# Shaping a nanobody against ribosomal protein bS20c

A tyrosine near the C-terminus of small ribosomal subunit protein bS20c, from Ochrophyta, lies at the heart of a largely helical binding site. Around it are greasy side chains, several lysines and a glutamate. The binder is a 121-residue nanobody (VHH). All structures here are predicted, and every effect on binding is computed from them rather than measured.

Target sequence: MANNKSAVKRIKINERNRLVNRTYKGNVKSIIKVYLDNLKTYELSKTDENKNKVDESLKLAYSRIDKATKRNVFHKNKAARKKSQLANYLKMI

Starting nanobody: QVQLVESGGGLVQAGGSLRLSCAASGFTVSSNLMAWYRQAPGKEREWVAAIASGGGSTRYADSVKGRFTISRDNAKNTVYLQMNSLKPEDTAVYYCNVKIFSPEDFIKSYWGQGTQVTVSA

Structure prediction before any mutation:
């Protein structure tokens, strides 16, 4: 009885953690996709408007990566590498 | 599969010139951001030059501006680095790089094997 109740509780906790992690990963993936779309548009058409969209979506991507890192969804080193990767592409176009 | 093969490195005296080539396969050089990096012994790899997809705008590290020129030949699927007025501090292994957007890694880098450039005083 007590063993079964403890096992059910652990399963529920693990499912909640999995859902929270998936939500943070999904939010990061979504904003990075927006940033990459804006990056490609700016690479092909270098207007001030397109640059503003890139800059704004980069700020949002950094914010989302930082939030996911605080929640231990990403390791600190992986988060730093992802941010550097996004910023360095922009510096080269 | 993505491959990058550098060539054209060698030994040259200060003030001399070299042209590096990067033959690419598995992707189109004009559709992707192409770059040159270099790494001197005991130092971290550093960016040197880039040529953007599409219209091909170019960017250079401050240390090479006015001396190096990145270009590409779309028909040969090849990127070049013309290096003029070479200095001993340009001595390094030079690497060709492509950055490709992918769903898994967002921006994935591919590298060639490198070509050694040695500039003697």
């Amino acid at each position: 009885m007590a063993n079964n109740k403890s096992a059910v509780k652990r399963i529920k906790i693990n499912e909640r953690n999995r859902l929270v992690n998936r939500t943070y990963k999904g939010n990061v993936k979504s904003i990075i996709k927006v940033y990459l779309d804006n990056l490609k548009t700016y690479e092909l058409s270098k207007t001030d408007e397109n640059k503003n969209k890139v800059d704004e979506s980069l700020k949002l991507a950094y914010s989302r990566i930082d939030k996911a890192t605080k929640r231990n969804v990403f390791h600190k080193n992986k988060a730093a590498r992802k941010k550097s990767q996004l910023a360095n592409y922009l510096k080269m176009i | 599969q993505v491959q990058l093969v550098e060539s054209g490195g060698g030994l040259v005296q200060a003030g001399g010139s070299l042209r590096l080539s990067c033959a690419a396969s598995g992707f189109t050089v004009s559709s992707n951001l192409m770059a040159w990096y270099r790494q001197a012994p005991g130092k971290e790899r550093e960016w040197v030059a880039a040529i953007a997809s599409g219209g091909g705008s170019t960017r250079y590290a401050d240390s090479v501006k006015g001396r190096f020129t990145i270009s590409r030949d779309n028909a040969k699927n090849t990127v070049y680095l013309q290096m003029n007025s070479l200095k001993p501090e340009d001595t390094a292994v030079y690497y060709c790089n492509v950055k490709i957007f992918s769903p898994e890694d967002f921006i994935k880098s591919y590298w060639g094997q490198g070509t050694q450039v040695t500039v003697s005083a």

Residues are numbered sequentially along each chain, with no antibody numbering scheme. In the starting model, binder residues Leu33, Lys99, Phe101 and Ile107 surround the target's Tyr89, while CDR2 reaches the target's Glu43, Lys46 and C-terminal tail.

Every edit is made in the binder. Each candidate is compared with the baseline, the best design so far, and its edits are carried forward only if it improves on that design.

## Lys99 to Arg

Lys99, in CDR3, lies against the target's Tyr89 and Met92. Changing it to arginine is predicted to be strongly deleterious, and the complex can no longer be modelled reliably. The charge is preserved, so the broader guanidinium group may simply fit poorly here.

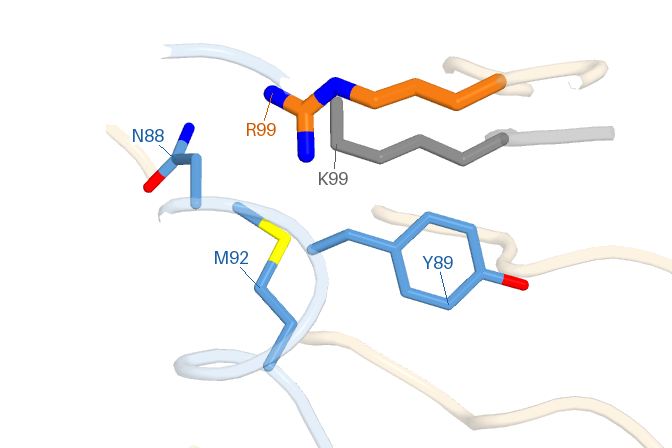
Lys99 to Arg near target Asn88, Tyr89 and Met92, with the old side chain gray, the new one orange and target residues blue. Only one of the repeated predictions is pictured each time, with dashes for its possible hydrogen bonds; the text goes by what most predictions agree on, which may be fewer bonds.

## Ser53 to Arg and Phe106 to Trp

Ser53, in CDR2, hydrogen-bonds to the target's Glu43, and Phe106, in CDR3, touches the target's Lys29 and Ile32. The pair of edits is computed to be favorable, and this candidate becomes the baseline.

Arg53 forms a salt bridge with Glu43 and a hydrogen bond to target Tyr89, though it approaches the like charge of target Lys40. Trp106 spreads across target Val28, Ile32, Ile65, Lys82 and Leu86, a mostly nonpolar surface suited to a large ring. The binder's Asp105 also gains a backbone hydrogen bond to Lys82. This comparison alone cannot apportion the credit.

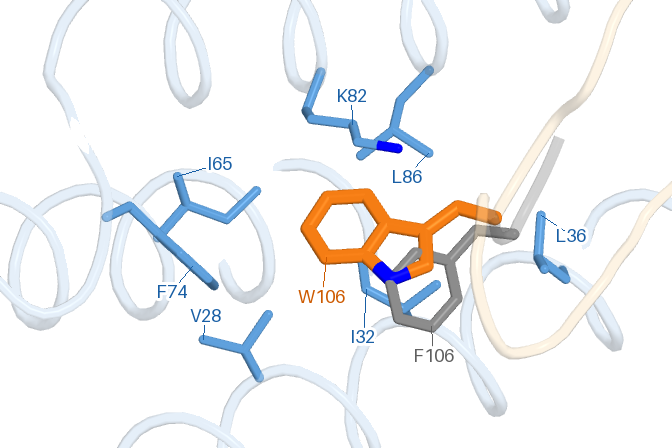
Phe106 to Trp among target Val28, Ile32, Ile65, Lys82 and Leu86.

## Ala50 to Lys and Arg59 to Trp

Both CDR2 residues contact the target's Met92. Arg59 also touches target Ile93 and hydrogen-bonds to its backbone. Together the edits are predicted to be highly deleterious, leaving no dependable binding pose. Crowding around Met92 or loss of the hydrogen bond could be responsible.

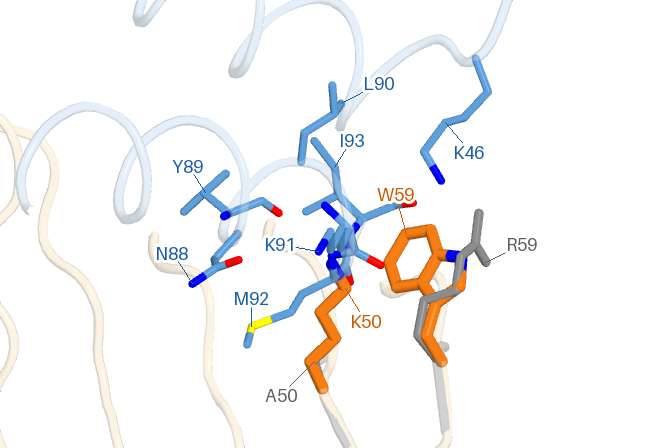
Ala50 to Lys and Arg59 to Trp, overlaid on the earlier pose near target Lys46, Met92 and Ile93.

## Arg53 to Gly and Gly54 to Trp

Arg53 engages the target's Lys40, Glu43 and Tyr89, whereas Gly54 only grazes target Leu44. This candidate is computed to be very unfavorable.

Trp54 covers Lys40, Glu43 and Leu44, and the loop makes new backbone hydrogen bonds to Glu43. However, Gly53 almost loses touch with the target, and binder residues Leu33, Lys99 and Phe101 each give up a contact. The reshaped loop seems to gain locally at the expense of central packing.

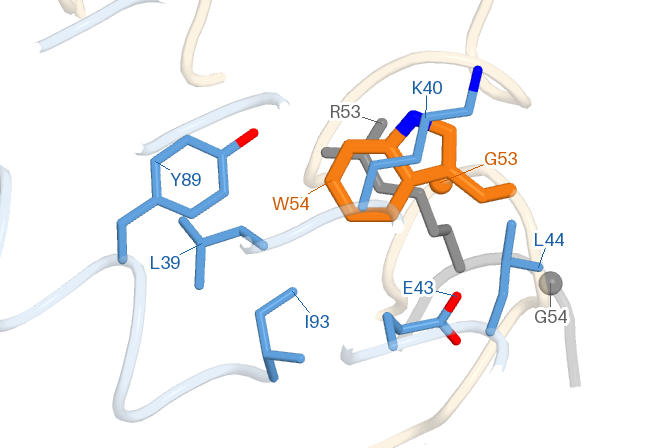
Arg53 to Gly and Gly54 to Trp beside target Lys40, Glu43 and Leu44.

## Arg53 to Glu

This edit reverses the charge of the residue paired with the target's Glu43. It is predicted to be severely deleterious, and no credible complex emerges. Repulsion between the two carboxylates is a plausible cause.

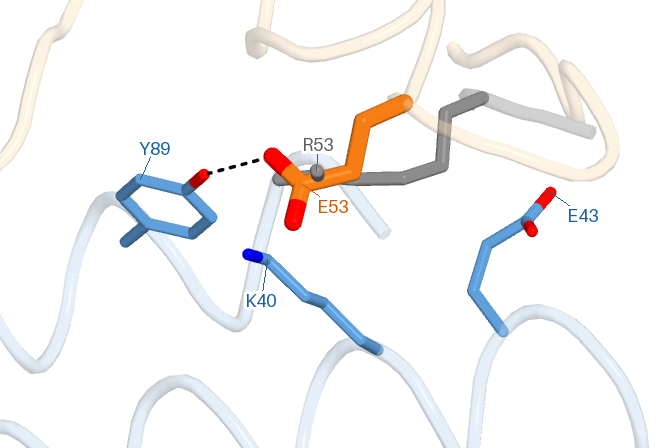
Arg53 to Glu near target Lys40, Glu43 and Tyr89.

## Arg53 to Lys and Ile107 to Gln

Arg53 bridges to the target's Glu43, while Ile107, in CDR3, nestles against target Leu36, Leu86 and Tyr89. The combination is computed to be strongly unfavorable, with the binder's placement left uncertain. A polar amide should suit those nonpolar neighbors poorly, but either edit could be at fault.

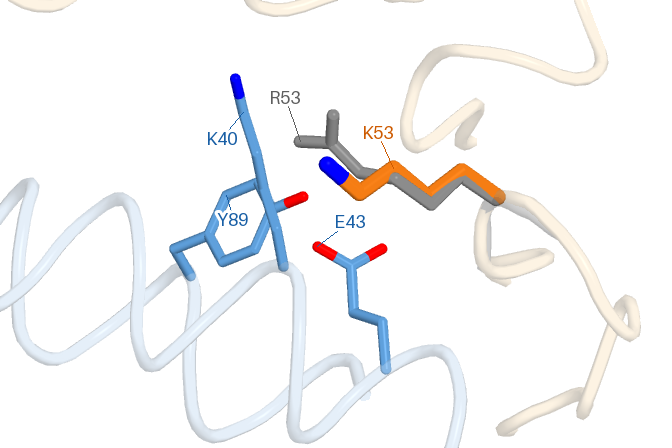
Arg53 to Lys, overlaid on the earlier pose beside target Lys40, Glu43 and Tyr89.

## Arg53 to Lys

Now only the arginine contacting target Lys40, Glu43 and Tyr89 changes. Even alone, lysine is predicted to be strongly deleterious and yields no trustworthy pose, so the preceding result says little about Gln107. Lysine may retain the repulsion from Lys40 without reproducing arginine's hydrogen bonds.

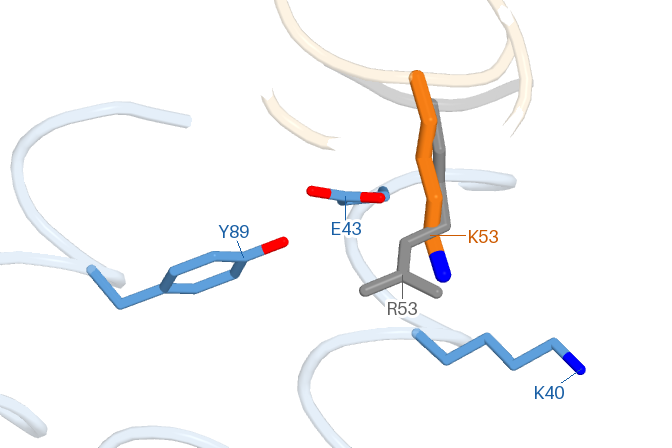
Arg53 to Lys with target Lys40, Glu43 and Tyr89.

## Lys99 to Tyr

An aromatic ring replaces the lysine resting on the target's Tyr89 and Met92. The edit is computed to be unfavorable. Tyr99 keeps both contacts, and binder Tyr37 now reaches Met92, but Arg53 loses its contact with target Lys40 and its backbone hydrogen bond to target Glu43. The ring may nudge the binder out of position.

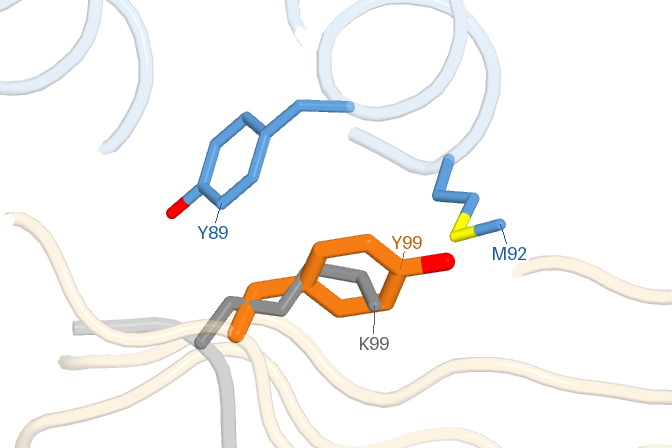
Lys99 to Tyr against target Tyr89 and Met92.

## Gly55 to Ala

Gly55, in CDR2, just brushes the target's Leu44. Adding a methyl group is predicted to be beneficial, and the baseline now includes Ala55.

The alanine makes no persistent target contact, although binder Ala52 regains a contact with target Glu43. The effect is presumably indirect: alanine permits fewer backbone conformations than glycine and may steady the loop.

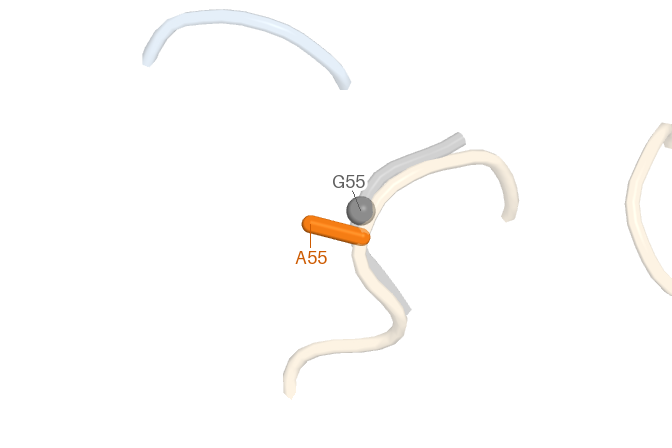
Gly55 to Ala, with no target residue close enough to be drawn.

## Arg53 to Ser

Restoring the original serine removes the arginine's salt bridge with target Glu43 and its hydrogen bond to target Tyr89. The change is predicted to be neutral, so Arg53 stays.

Ser53 hydrogen-bonds to both Glu43 and target Lys40, without any charge repulsion. The salt bridge is therefore dispensable in this background, which suggests that Trp106 supplied much of the earlier joint gain.

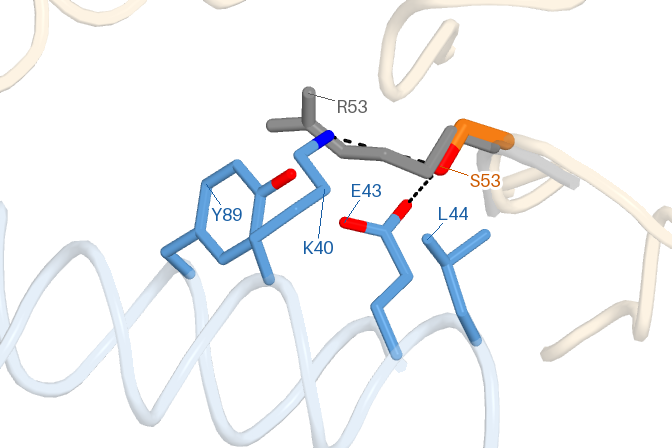
Arg53 to Ser near target Lys40, Glu43, Leu44 and Tyr89.

## Lys99 to Ser

Here the side chain spanning target Tyr89 and Met92 is shortened, an edit computed to be unfavorable. Ser99 reaches only Tyr89, and binder Ala52 and Arg53 lose contacts, despite a new salt bridge from binder Asp105 to target Lys82. Taken with arginine and tyrosine, this suggests that the position needs a chain both long and slender.

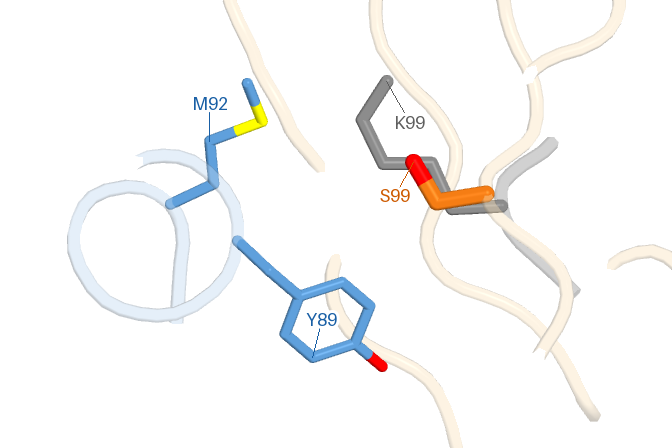
Lys99 to Ser beside target Tyr89 and Met92.

## Arg59 to Trp

Arg59 lies along the target's Met92 and Ile93 and hydrogen-bonds to the latter's backbone. Tryptophan by itself is predicted to be highly deleterious, and the model settles on no reliable arrangement. This edit could account for the earlier result with Lys50, whose own effect remains unknown.

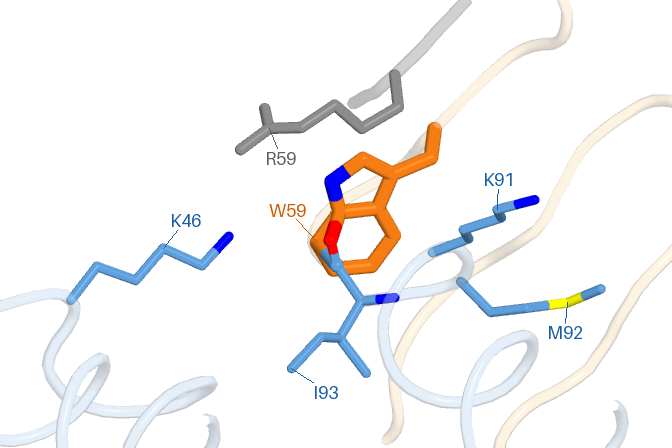
Arg59 to Trp near target Lys46, Met92 and Ile93.

## Ser57 to Tyr

Ser57, in CDR2, hydrogen-bonds to the target's Lys46. Tyrosine is predicted to be neutral and is not retained. Its ring leans on Lys46, apparently trading a hydrogen bond for packing of similar worth.

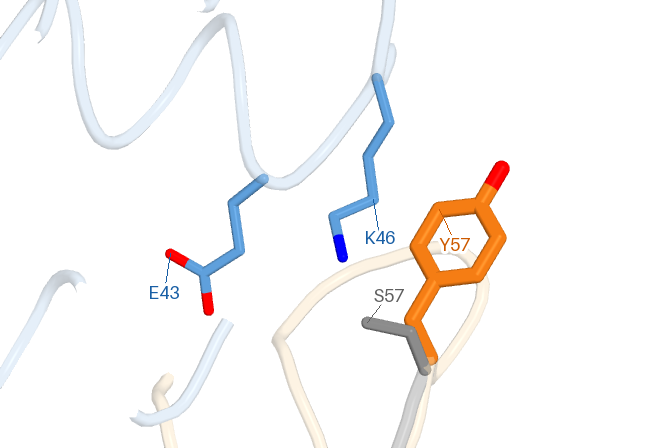
Ser57 to Tyr near target Glu43 and Lys46.

## Arg59 to Leu

A smaller nonpolar residue replaces the arginine that holds target Met92 and Ile93. The result is computed to be very unfavorable, again without a convincing pose. Since leucine fares like tryptophan, excess bulk is unlikely to be the whole explanation.

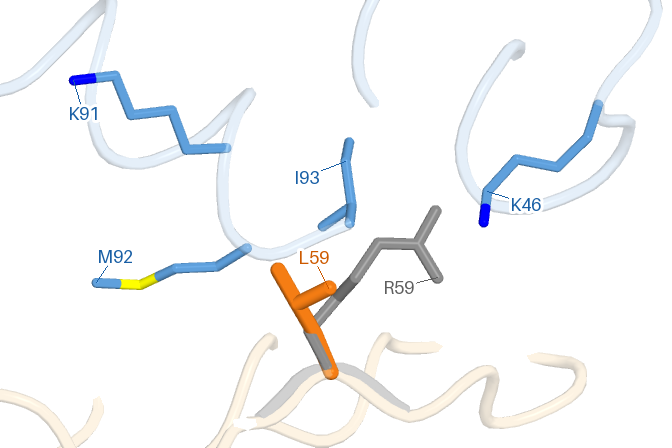
Arg59 to Leu, overlaid on the earlier pose near target Lys46, Met92 and Ile93.

## Arg59 to Lys

This edit swaps one basic residue for another at the contact with target Met92 and Ile93. It is predicted to be neutral, and the baseline keeps Arg59.

Lys59 preserves both contacts and the hydrogen bond to the Ile93 backbone. Because Ile93 ends the target chain, a long, positively charged donor may be well matched to its terminal carboxylate.

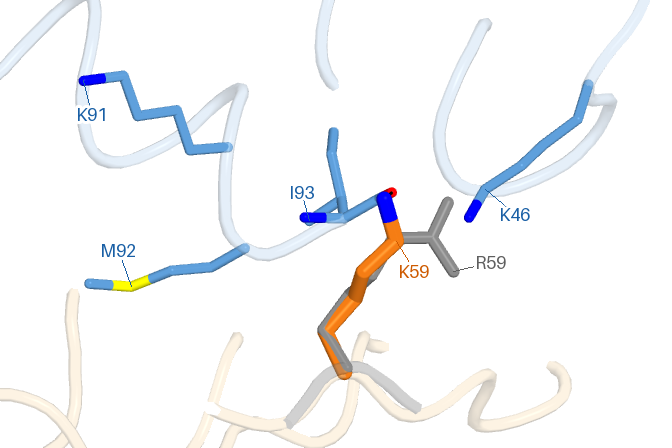
Arg59 to Lys alongside target Lys46, Met92 and Ile93.

## Phe101 to Lys

Phe101, in CDR3, sits among the target's Leu36, Leu39, Lys40 and Tyr89. Lysine here is predicted to be strongly deleterious. It forms a salt bridge with target Glu43 but loses Leu39 and Lys40, and binder Ala52 and Arg53 also shed contacts. The new ion pair seems a poor substitute for a ring that fills this hollow.

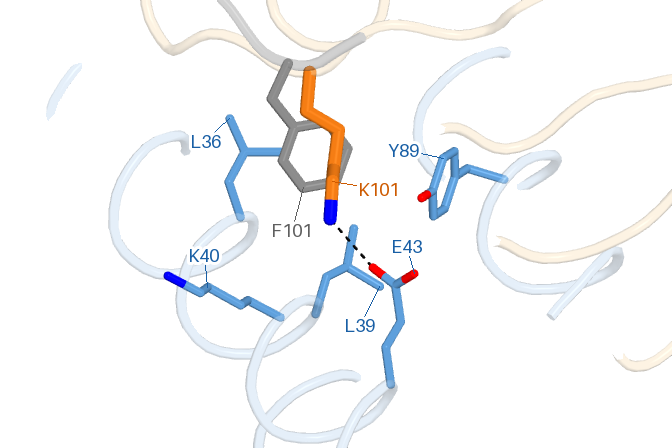
Phe101 to Lys among target Leu36, Leu39, Lys40, Glu43 and Tyr89.

## Gly54 to Lys and Asp105 to Lys

Gly54 skims the target's Leu44, and Asp105 makes a backbone hydrogen bond to target Lys82. The two lysines are computed to be highly unfavorable, and the binding mode becomes uncertain. Added positive charge may be repelled by this lysine-rich target, though losing glycine could also strain the loop.

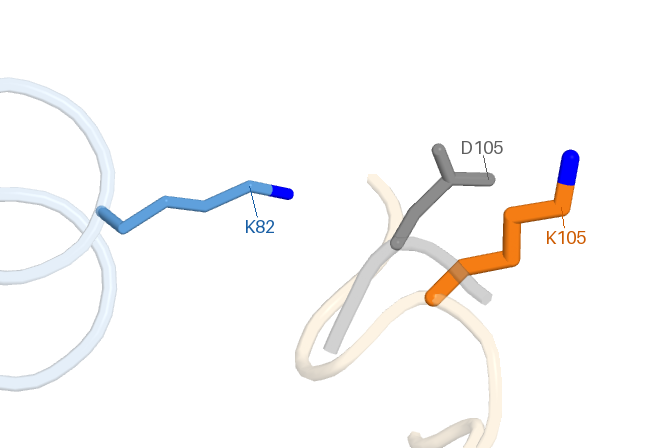
Asp105 to Lys beside target Lys82.

## Ser57 to Trp and Trp106 to Glu

Ser57 bonds to the target's Lys46, while Trp106 covers target Val28, Ile32, Ile65, Lys82 and Leu86. This candidate is predicted to be severely deleterious.

Trp57 gains contacts with target Glu43 and Ile93, but Glu106 leaves the nonpolar patch and only grazes target Leu36 and Gln85. Binder Asp105 and Arg53 each lose a hydrogen bond. Vacating the patch is the likelier cause, although neither edit is tested alone.

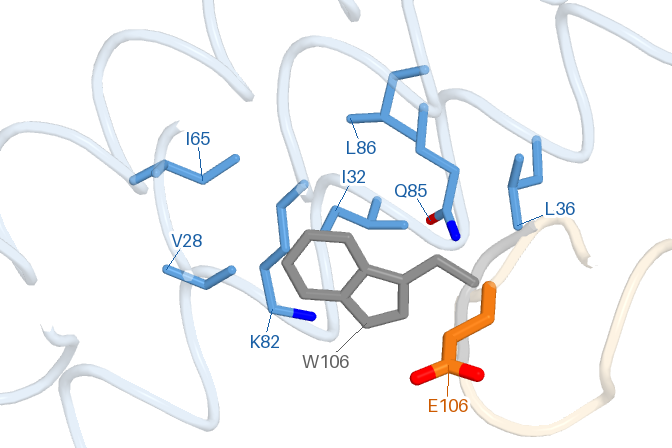
Trp106 to Glu near target Val28, Ile32, Leu36, Ile65, Gln85 and Leu86.

## The resulting design

The best design carries Ser53 to Arg, Gly55 to Ala and Phe106 to Trp. Its interface is modelled with confidence, and it is predicted to bind far better than the starting nanobody.

Final nanobody: QVQLVESGGGLVQAGGSLRLSCAASGFTVSSNLMAWYRQAPGKEREWVAAIARGAGSTRYADSVKGRFTISRDNAKNTVYLQMNSLKPEDTAVYYCNVKIFSPEDWIKSYWGQGTQVTVSA

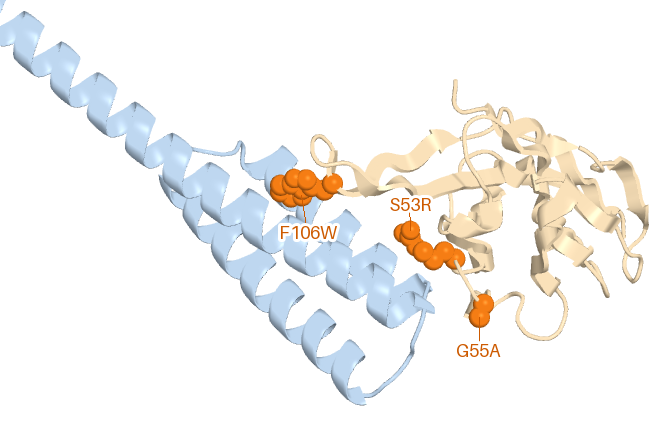
The final complex, with the target pale blue, the binder pale orange and the side chains at edited positions 53, 55 and 106 as orange spheres.

## What the target wants

The predictions favor broad nonpolar coverage from CDR3: tryptophan at binder position 106, over target Val28, Ile32, Ile65 and Leu86, and phenylalanine at 101, between target Leu36, Leu39 and Tyr89. Binder Leu33 and Ile107 complete the packing around Tyr89, though neither is varied alone. Position 99 does best with lysine, reaching both Tyr89 and Met92 of the target.

In CDR2, the models favor arginine or lysine at 59 to hold the target's C-terminus, arginine or serine at 53 to hydrogen-bond with target Glu43, and alanine over glycine at 55. Position 57 accepts serine or tyrosine.

They argue against charged replacements for the CDR3 aromatics, leucine or tryptophan at 59, and glutamate or lysine at 53. Seemingly conservative swaps also need care: arginine and lysine are predicted to be interchangeable at 59, but not at 53 or 99.